# Nanobody mutations against a VapC family toxin

The target is a type II toxin-antitoxin system VapC family toxin from Rhizobiaceae.

Target sequence: MWSVPLFSREHTSMVVGYILDTCVLSETSRVRPHPDVIRFMETASNLFIPAAAIMEFQQGITQLCSRDPVKAVQLTRWYQNLMTLGMPILETGKEVAEAWGTLAADPKLRNLIVSHPGAKRLRHGQDLHVAAAALVHRTPIATFNTRDFLLIHSCYPLPGIYNPQTDTWHTTNPHEASLEKIGAN

Starting nanobody, numbered sequentially rather than by an antibody scheme: QVQLVESGGALVQPGGSLRLSCAASGFTVRDDTIRWYRQAPGKEREWVAGIISDSGRTSYEDSVEGRFTISRDDARNTVYLQMNSLKPEDTAVYYCTKWGEDPEDGWLLAYWGQGTQVTVSS

Predicted starting complex, target first:
């Protein structure tokens, strides 16, 4: 009851769209964002902000408040603007938290939770959080950091991994268009 | 100036139909993805349908699929939302939107119309 029903919809296809990893969202905060990423954002039919990304934005802004207050204000303005775009937020409710806990318990994924020895920044396991949202909502992930999500995918098949910077699917394309030469999953 | 103007909202009975229009100026609708959102009183805006700039491929939120059809008329620079088999839960203000870059800072921003009220009486 906890595994299979959590990842299935009754009779309808999954919502067409993408869960946006933090790196994709934060690209829009740059002075000159990558044009292929902006075009992807403008042309995709439905885009979702996972709660994991909101956590990372708030963490980054908070860390800057004392070190570079001008940049902290700029990022706060950008974040507020991002919230006006109308993208739905995928909340971390019970089902996502349970999926996240399952991923976090897997020894093969340990390095995605904790910082490597000698690293200067803590990792908070946000890739696992994003992956949990993708599993529960059956929605592919748009990310530049495909290596980490491919590791997760090898243990827990994700709905899809897409890099908008290169226009490349690193998994089978889950959308109904079959012109990608690979059968839909 | 980028502008979007929604029209066609009305009071209708359950089972009825409406066609909403989104008239665009300052950009070409064929070149952009246009999205319809709706907001019921006391609720967050929710996505309803979209039409993709290149292919014209359409997509719909589950509860409206099969009942709503988004289309565009390039000659009139207008996007339409045909709403059939309307239900009381479709009651909302409907907005069309596009995203673009803020000329001041290059950040992605949404251009929204003022909205058009659809009321489905129960």
């Amino acid at each position: 009851m906890w595994s299979v029903p959590l990842f299935s919809r009754e009779h309808t296809s999954m919502v067409v769209g993408y869960i946006l990893d933090t790196c994709v969202l934060s690209e829009t905060s740059r002075v000159r964002p990558h044009p292929d990423v902006i075009r992807f954002m403008e042309t995709a039919s439905n885009l979702f902000i996972p709660a994991a990304a909101i956590m990372e934005f708030q963490q980054g802004i908070t860390q800057l408040c004392s070190r570079d207050p001008v940049k902290a204000v700029q990022l706060t303005r950008w974040y507020q603007n991002l919230m006006t775009l109308g993208m739905p937020i995928l909340e971390t409710g019970k089902e996502v938290a349970e999926a996240w806990g399952t991923l976090a318990a897997d020894p093969k994924l340990r390095n995605l939770i904790v910082s490597h020895p000698g690293a200067k920044r803590l990792r908070h396991g946000q890739d696992l959080h994003v992956a949990a949202a993708a599993l529960v909502h059956r929605t592919p992930i748009a990310t530049f950091n495909t290596r980490d999500f491919l590791l997760i995918h090898s243990c827990y098949p994700l709905p899809g991994i897409y890099n908008p910077q290169t226009d490349t699917w690193h998994t089978t394309n889950p959308h109904e268009a079959s012109l990608e030469k690979i059968g839909a999953n | 100036q980028v502008q979007l103007v929604e029209s066609g909202g009305a009071l209708v009975q359950p089972g009825g139909s409406l066609r909403l229009s989104c008239a665009a100026s300052g950009f070409t609708v064929r070149d952009d993805t246009i999205r319809w959102y709706r907001q019921a009183p006391g609720k967050e805006r929710e996505w309803v349908a979209g039409i993709i700039s290149d292919s014209g491929r359409t997509s719909y939120e589950d509860s409206v699929e099969g009942r709503f059809t988004i289309s565009r008329d390039d000659a009139r620079n207008t996007v339409y939302l045909q709403m059939n088999s309307l239900k009381p839960e479709d009651t909302a203000v409907y907005y069309c939107t596009k995203w673009g870059e803020d000329p001041e800072d290059g950040w992605l921003l949404a251009y929204w119309g003022q909205g058009t009220q659809v009321t489905v009486s129960s």

Every structure and outcome here comes from computational prediction, and none has been measured.

## Ser59 to Arg and Leu109 to Val

Changing the binder's Ser59 to Arg in CDR2 and Leu109 to Val in CDR3 is predicted to leave stability about the same. Both original residues only graze the target, whereas Arg59 rests against target Ser45 and Val109 against target Asn81. Elsewhere, binder Asp105 loses its salt bridge to target Arg77. The closer contacts bring no net gain, and the starting sequence remains the working design.

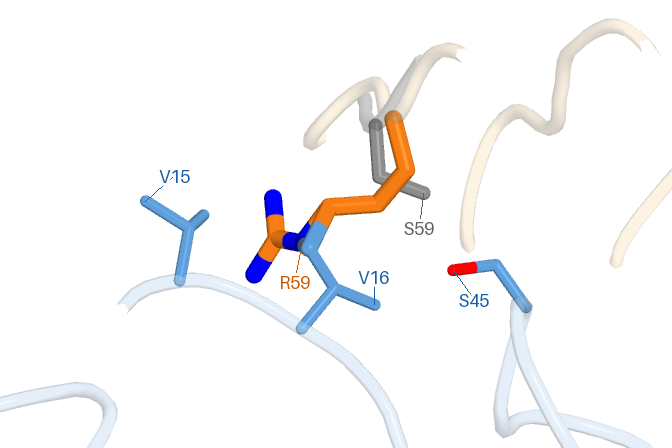
Ser59 to Arg, with the old side chain in gray, the new one in orange, and target Val15, Val16 and Ser45 in blue. Each close-up shows one of several predicted models, with close polar atoms joined by dashes; a bond that most other predictions lack is treated as absent in the text.

## Thr33 to Phe

Thr33 to Phe, in CDR1, is expected to hurt. The threonine hydrogen-bonds to the backbone of target Glu42 and Thr43 at the end of a helix, and lies against Thr43. Phenylalanine has no polar group for those bonds, a plausible cause, although the variant cannot be placed reliably on the target. Thr33 stays.

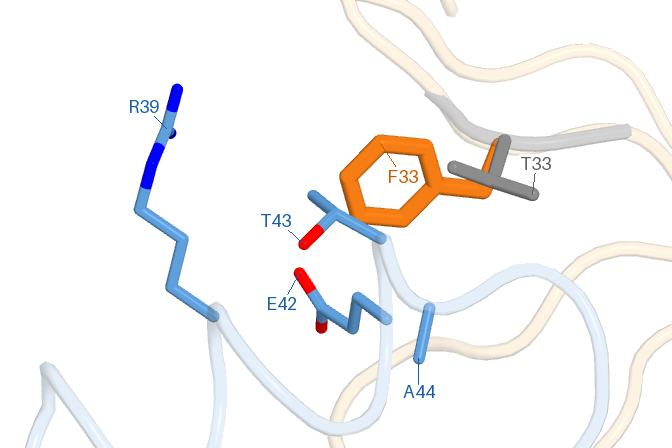
Thr33 to Phe, overlaid on the earlier design's pose, with target Arg39, Glu42, Thr43 and Ala44.

## Ser59 to Leu

In CDR2, Ser59 to Leu is predicted to destabilize the complex. The serine sits at the fringe of the interface, just reaching target Val16 and Ser45. The leucine variant has no dependable binding geometry, so a preference for polar side chains at this edge is only an inference. The mutation is dropped.

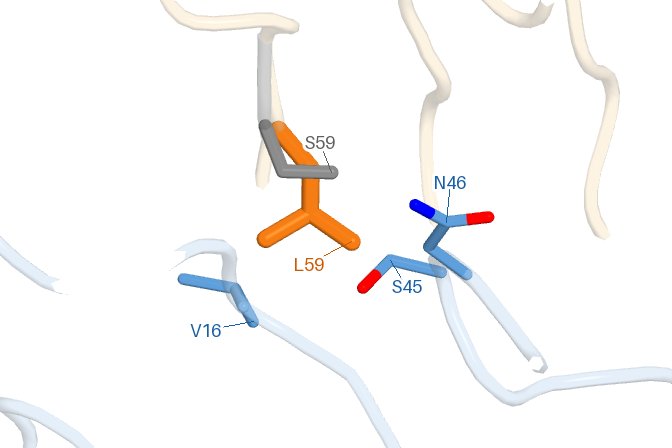
Ser59 to Leu, superimposed on the earlier design's pose, beside target Val16, Ser45 and Asn46.

## Ser59 to Ile and Leu109 to Glu

Together, Ser59 to Ile and Leu109 to Glu are expected to hurt badly. Isoleucine would put another hydrophobic group near target Ser45, while glutamate would bring a charge near target Leu85, which Leu109 brushes. Either could be unfavorable, but the modelled arrangement is uncertain and the effects cannot be separated. Neither is kept.

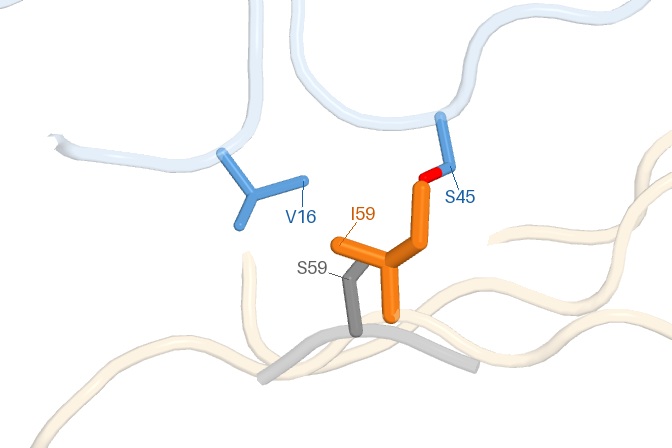
Ser59 to Ile, shown with target Val16 and Ser45.

## Asp54 to Glu and Gly100 to Glu

Pairing Asp54 to Glu in CDR2 with Gly100 to Glu in CDR3 is predicted to destabilize the complex. Asp54 forms a salt bridge with target Arg39, and a longer side chain may fit it less well. Gly100 lies just within reach of target Glu42, where another acid could be repelled. No trustworthy pose emerges to test either idea, and both mutations are discarded.

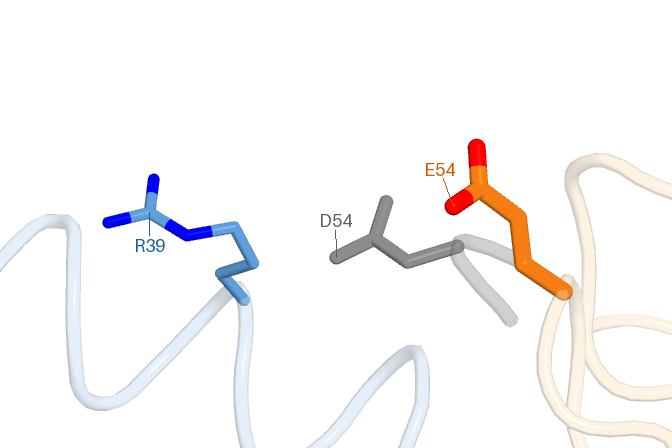
Asp54 to Glu, shown with target Arg39.

## Asp105 to Thr

Asp105 to Thr, in CDR3, is predicted to stabilize the complex. The aspartate's salt bridge to target Arg77 disappears, and threonine makes no lasting target contact in its place. Binder Trp107, however, gains contact with target Asn81. Giving up the ion pair may let the loop settle better against this helix. Thr105 enters the working design.

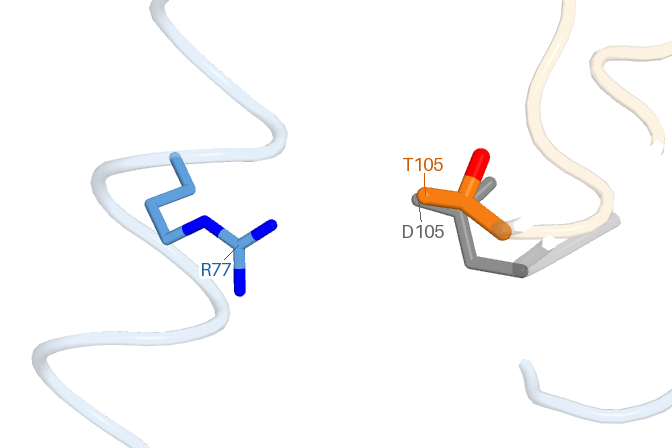
Asp105 to Thr, shown with target Arg77.

## Asp32 to Asn and Leu109 to Ala

The combination of Asp32 to Asn in CDR1 and Leu109 to Ala in CDR3 is expected to help. Position 32 has no persistent target contact in either form, and alanine skims target Asn81 and Leu85 much as leucine does. The pair removes a negative charge and some hydrophobic bulk, but the contacts do not explain the gain. Both are carried forward.

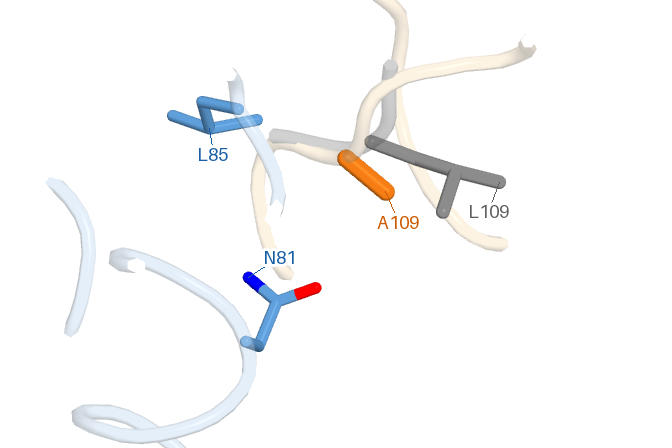
Leu109 to Ala, with target Asn81 and Leu85.

## Ala109 to His

Predicted stability holds level when Ala109 changes to His. Where alanine hardly reaches the target helix, histidine forms a hydrogen bond to its Asn81. Meanwhile, binder Leu108 loses contact with target Met41, so the polar gain may be offset by lost hydrophobic packing. The working design retains Ala109.

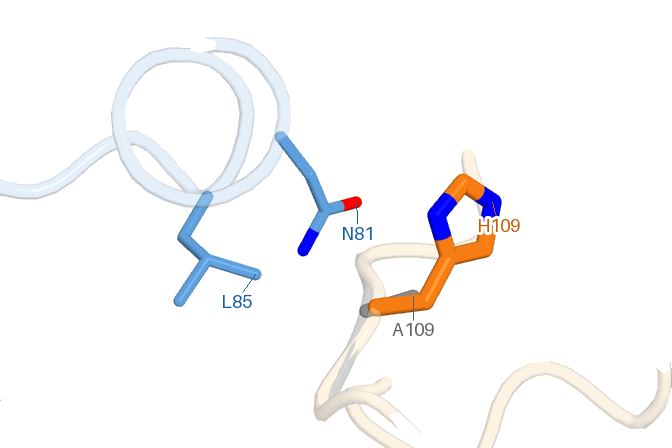
Ala109 to His, with target Asn81 and Leu85.

## Trp99 to Ser

Trp99 to Ser, in CDR3, is expected to hurt. The indole lies against a hydrophobic patch formed by target Met41, Leu47, Leu85 and Met87, and donates a hydrogen bond to the Leu85 backbone. Serine manages only a glancing contact with target Glu42. Leaving the patch without a nonpolar partner probably accounts for the loss, and Trp99 stays.

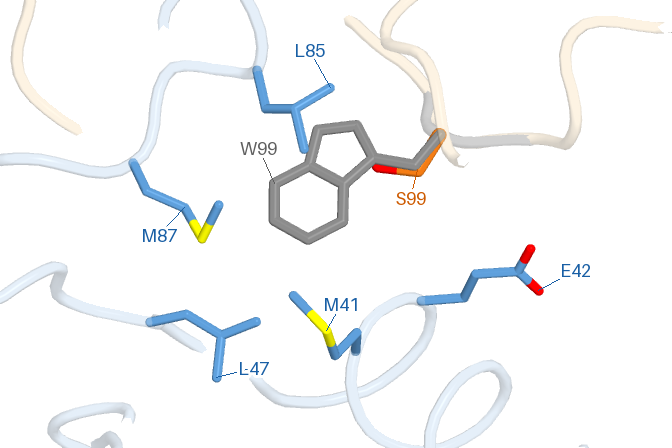
Trp99 to Ser among target Met41, Glu42, Leu47, Leu85 and Met87.

## Ile52 to Val and Ala110 to Gly

Ile52 to Val in CDR2 and Ala110 to Gly in CDR3 are jointly predicted to stabilize the complex. Valine sits against target Thr43, which isoleucine only grazes. Glycine exchanges alanine's contact with target Leu85 for a hydrogen bond from its own backbone to target Thr84, while binder framework Tyr37 loses its hold on target Gly86. Smaller side chains may allow a closer approach, though neither mutation can be credited alone. Both join the working design.

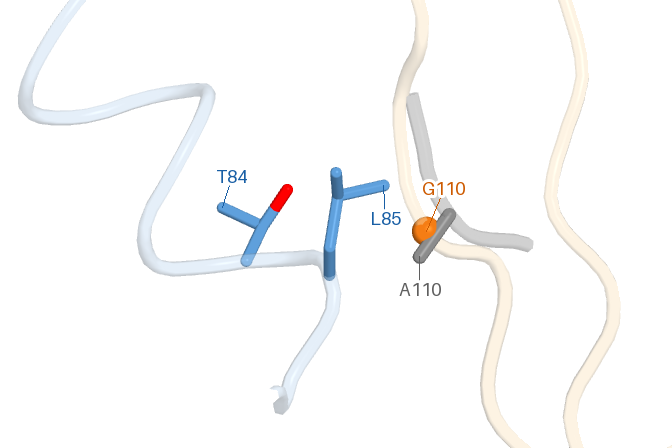
Ala110 to Gly, with target Thr84 and Leu85.

## Val52 to Ser and Trp99 to Phe

Making Val52 to Ser alongside Trp99 to Phe is predicted to destabilize the complex. Ser52 meets target Ser45 instead of Thr43. Phe99 still covers target Leu47, Leu85 and Met87, but loses Met41 and the indole's hydrogen bond.

The binder also shifts: its Asp31 gains a backbone bond to target Arg39, its Thr33 rearranges its bonding around target Glu42 and Thr43, and its Arg35 releases the backbone of target Met41 and Glu42. Either mutation could drive this movement, and neither is kept.

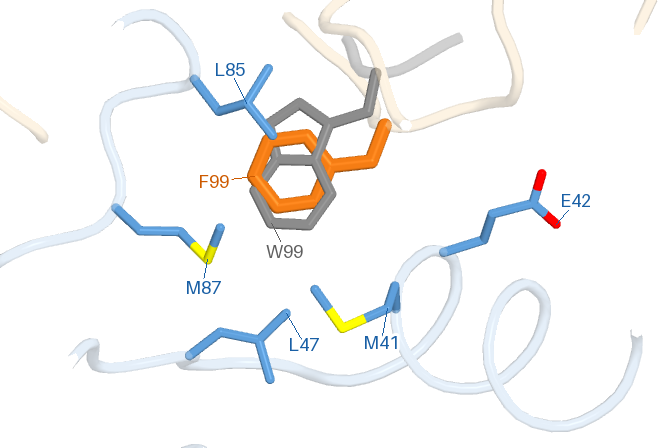
Trp99 to Phe among target Met41, Glu42, Leu47, Leu85 and Met87.

## Arg57 to Tyr and Trp99 to Val

Arg57 to Tyr in CDR2, combined with Trp99 to Val, is expected neither to help nor to hurt. Position 57 stays peripheral, brushing target Ile182 instead of Thr43 and Ser45. Val99 keeps only Leu85 from the target's hydrophobic patch and adds Glu42.

Binder Thr33 trades its bond to target Glu42 for packing against Thr43, which binder Val52 leaves. Binder Tyr37 bonds to target Asn46, and binder Leu108 moves from target Leu85 to Ile38. These adjustments may compensate for the missing indole, but the trial does not isolate valine's effect. The working design is unchanged.

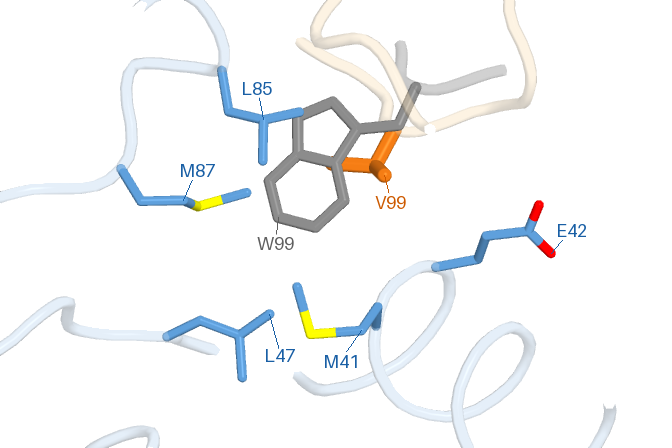
Trp99 to Val among target Met41, Glu42, Leu47, Leu85 and Met87.

## Thr33 to His

With Thr33 to His, the complex is predicted to be about as stable as before. Threonine's hydrogen bond to the target Glu42 backbone gives way to ring packing against Glu42 and Thr43, and binder Val52 loses contact with Thr43. Since a ring can fit here, phenylalanine's earlier penalty may reflect polarity more than size, although the surrounding design has changed. Thr33 is retained.

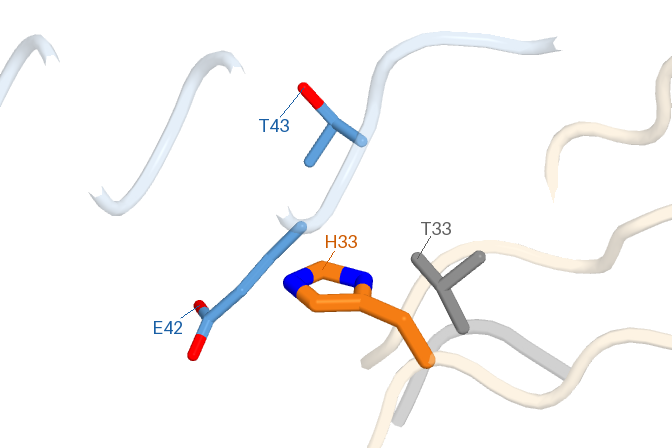
Thr33 to His, with target Glu42 and Thr43.

## Arg35 to Val and Arg57 to Asn

Arg35 to Val in CDR1 and Arg57 to Asn in CDR2 are predicted to destabilize the complex severely. Arg35 hydrogen-bonds to the backbone of target Met41, Glu42 and Ala44, where carbonyls at a helix end suit a positive donor. Valine cannot make those bonds. Arg57 scarcely meets target Thr43 and Ser45, so losing Arg35 is the likelier cause, though the mutations come together and the variant's placement is unreliable. Both arginines stay.

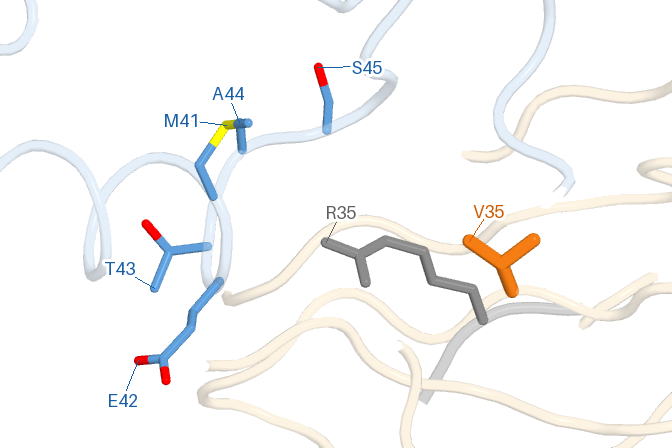
Arg35 to Val, with target Met41, Glu42, Thr43, Ala44 and Ser45.

## Leu108 to Phe and Gly110 to Ile

In CDR3, Leu108 to Phe with Gly110 to Ile is expected to hurt greatly. Leu108 lies against target Glu42 and Leu85, and the backbones of binder residues 108 and 110 bond to target Asn81 and Thr84, respectively. Larger side chains could crowd this close approach to the helix, but the prediction gives no reliable structure to confirm it. The pair is dropped.

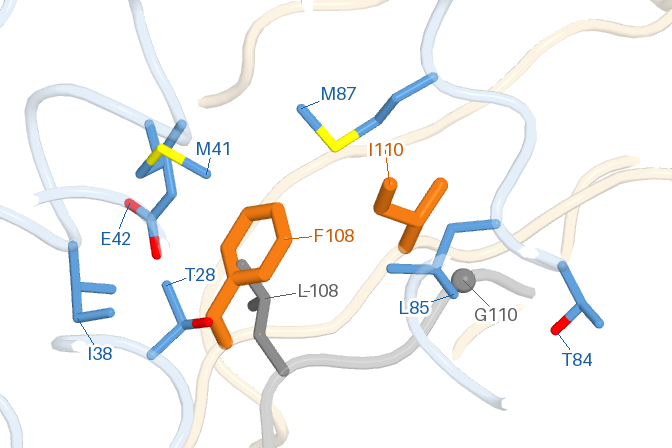
Leu108 to Phe and Gly110 to Ile, with target residues including Met41, Glu42, Thr84 and Leu85.

## Ala109 to Tyr and Gly110 to Leu

Changing Ala109 to Tyr and Gly110 to Leu is predicted to destabilize the complex sharply. Tyrosine finds no steady partner where alanine skims the target helix. Leu110 touches target Leu85 but lacks glycine's backbone bond to Thr84. The binder shifts, with its Thr33 bonding anew along target Glu42 to Ala44 and its Arg35 losing target Met41 and Glu42. Bulk at 110 is again a suspect, though never tested alone. Neither mutation is adopted.

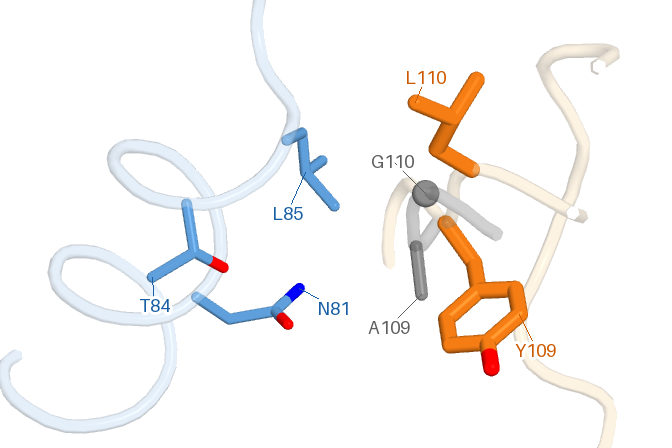
Gly110 to Leu and Ala109 to Tyr, with target Asn81, Thr84 and Leu85.

## Trp107 to Phe

Trp107 to Phe, in CDR3, is expected to help. Phenylalanine keeps tryptophan's contacts with target Arg77, Trp78 and Asn81 and adds Ser29 and Gln74, suggesting that the smaller ring nestles better between these helical segments. Binder Tyr37 regains contact with target Gly86, binder Trp99 reaches target Glu42, and binder Asp102 bonds to target Asn81. Binder Leu108 gives up its Glu42 contact and its backbone bond to Asn81. Phe107 is kept.

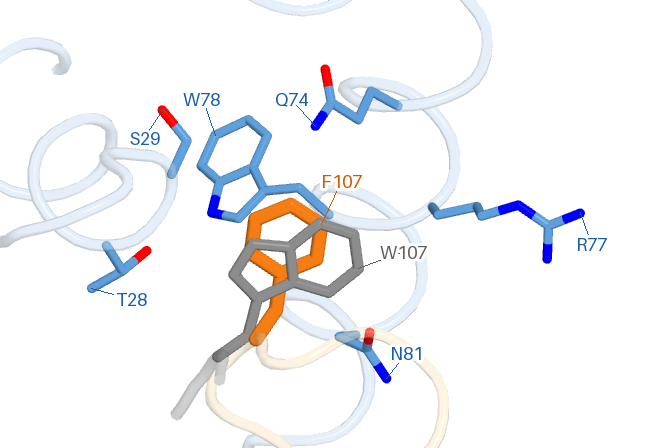
Trp107 to Phe, with target Thr28, Ser29, Gln74, Arg77, Trp78 and Asn81.

## The combined mutations and what the predictions favor

The best design carries Asp32 to Asn, Ile52 to Val, Asp105 to Thr, Trp107 to Phe, Leu109 to Ala and Ala110 to Gly. Its complex is predicted to be far more stable than the starting one, and its interface is modelled with confidence.

Final sequence: QVQLVESGGALVQPGGSLRLSCAASGFTVRDNTIRWYRQAPGKEREWVAGIVSDSGRTSYEDSVEGRFTISRDDARNTVYLQMNSLKPEDTAVYYCTKWGEDPETGFLAGYWGQGTQVTVSS

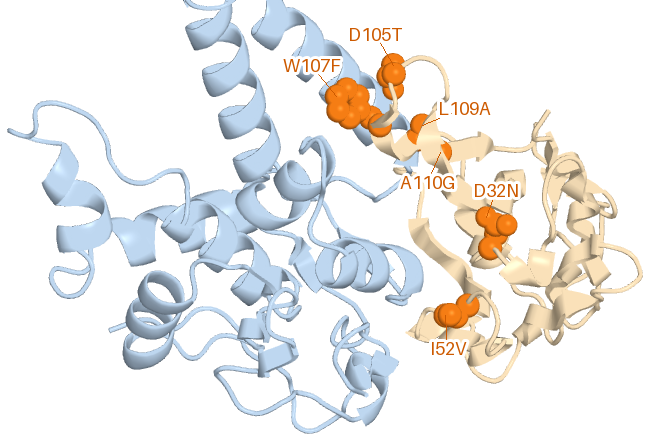
The whole final complex, with the target in pale blue, the binder in pale orange and side chains that differ from the start as orange spheres.

Along target Met41 to Ala44, the predictions favor hydrogen-bond donors for the backbone, supplied by binder Arg35 and Thr33, with Val52 packed alongside. The target patch of Met41, Leu47, Leu85 and Met87 appears to want a hydrophobic residue at binder position 99. Tryptophan covers it most fully, although valine is tolerated in combination with Tyr57. Framework residues extend the interface: Trp47 meets target Ser45 and Asn46, Tyr37 meets Gly86, and Trp112 meets Thr84 and Gly86.

Against the target's helical surface from Gln74 to Leu85, the predictions favor compact CDR3 side chains: phenylalanine over tryptophan at 107, threonine over aspartate at 105, and alanine and glycine following Leu108, though those two arrive in paired mutations. In the final model, binder Asp102 and Thr105 both hydrogen-bond to target Asn81.

The predictions disfavor phenylalanine at 33, leucine at 59 and serine at 99. On the less direct evidence of paired mutations, they also argue against removing Arg35, enlarging Gly110, or placing glutamate at 100 or 109.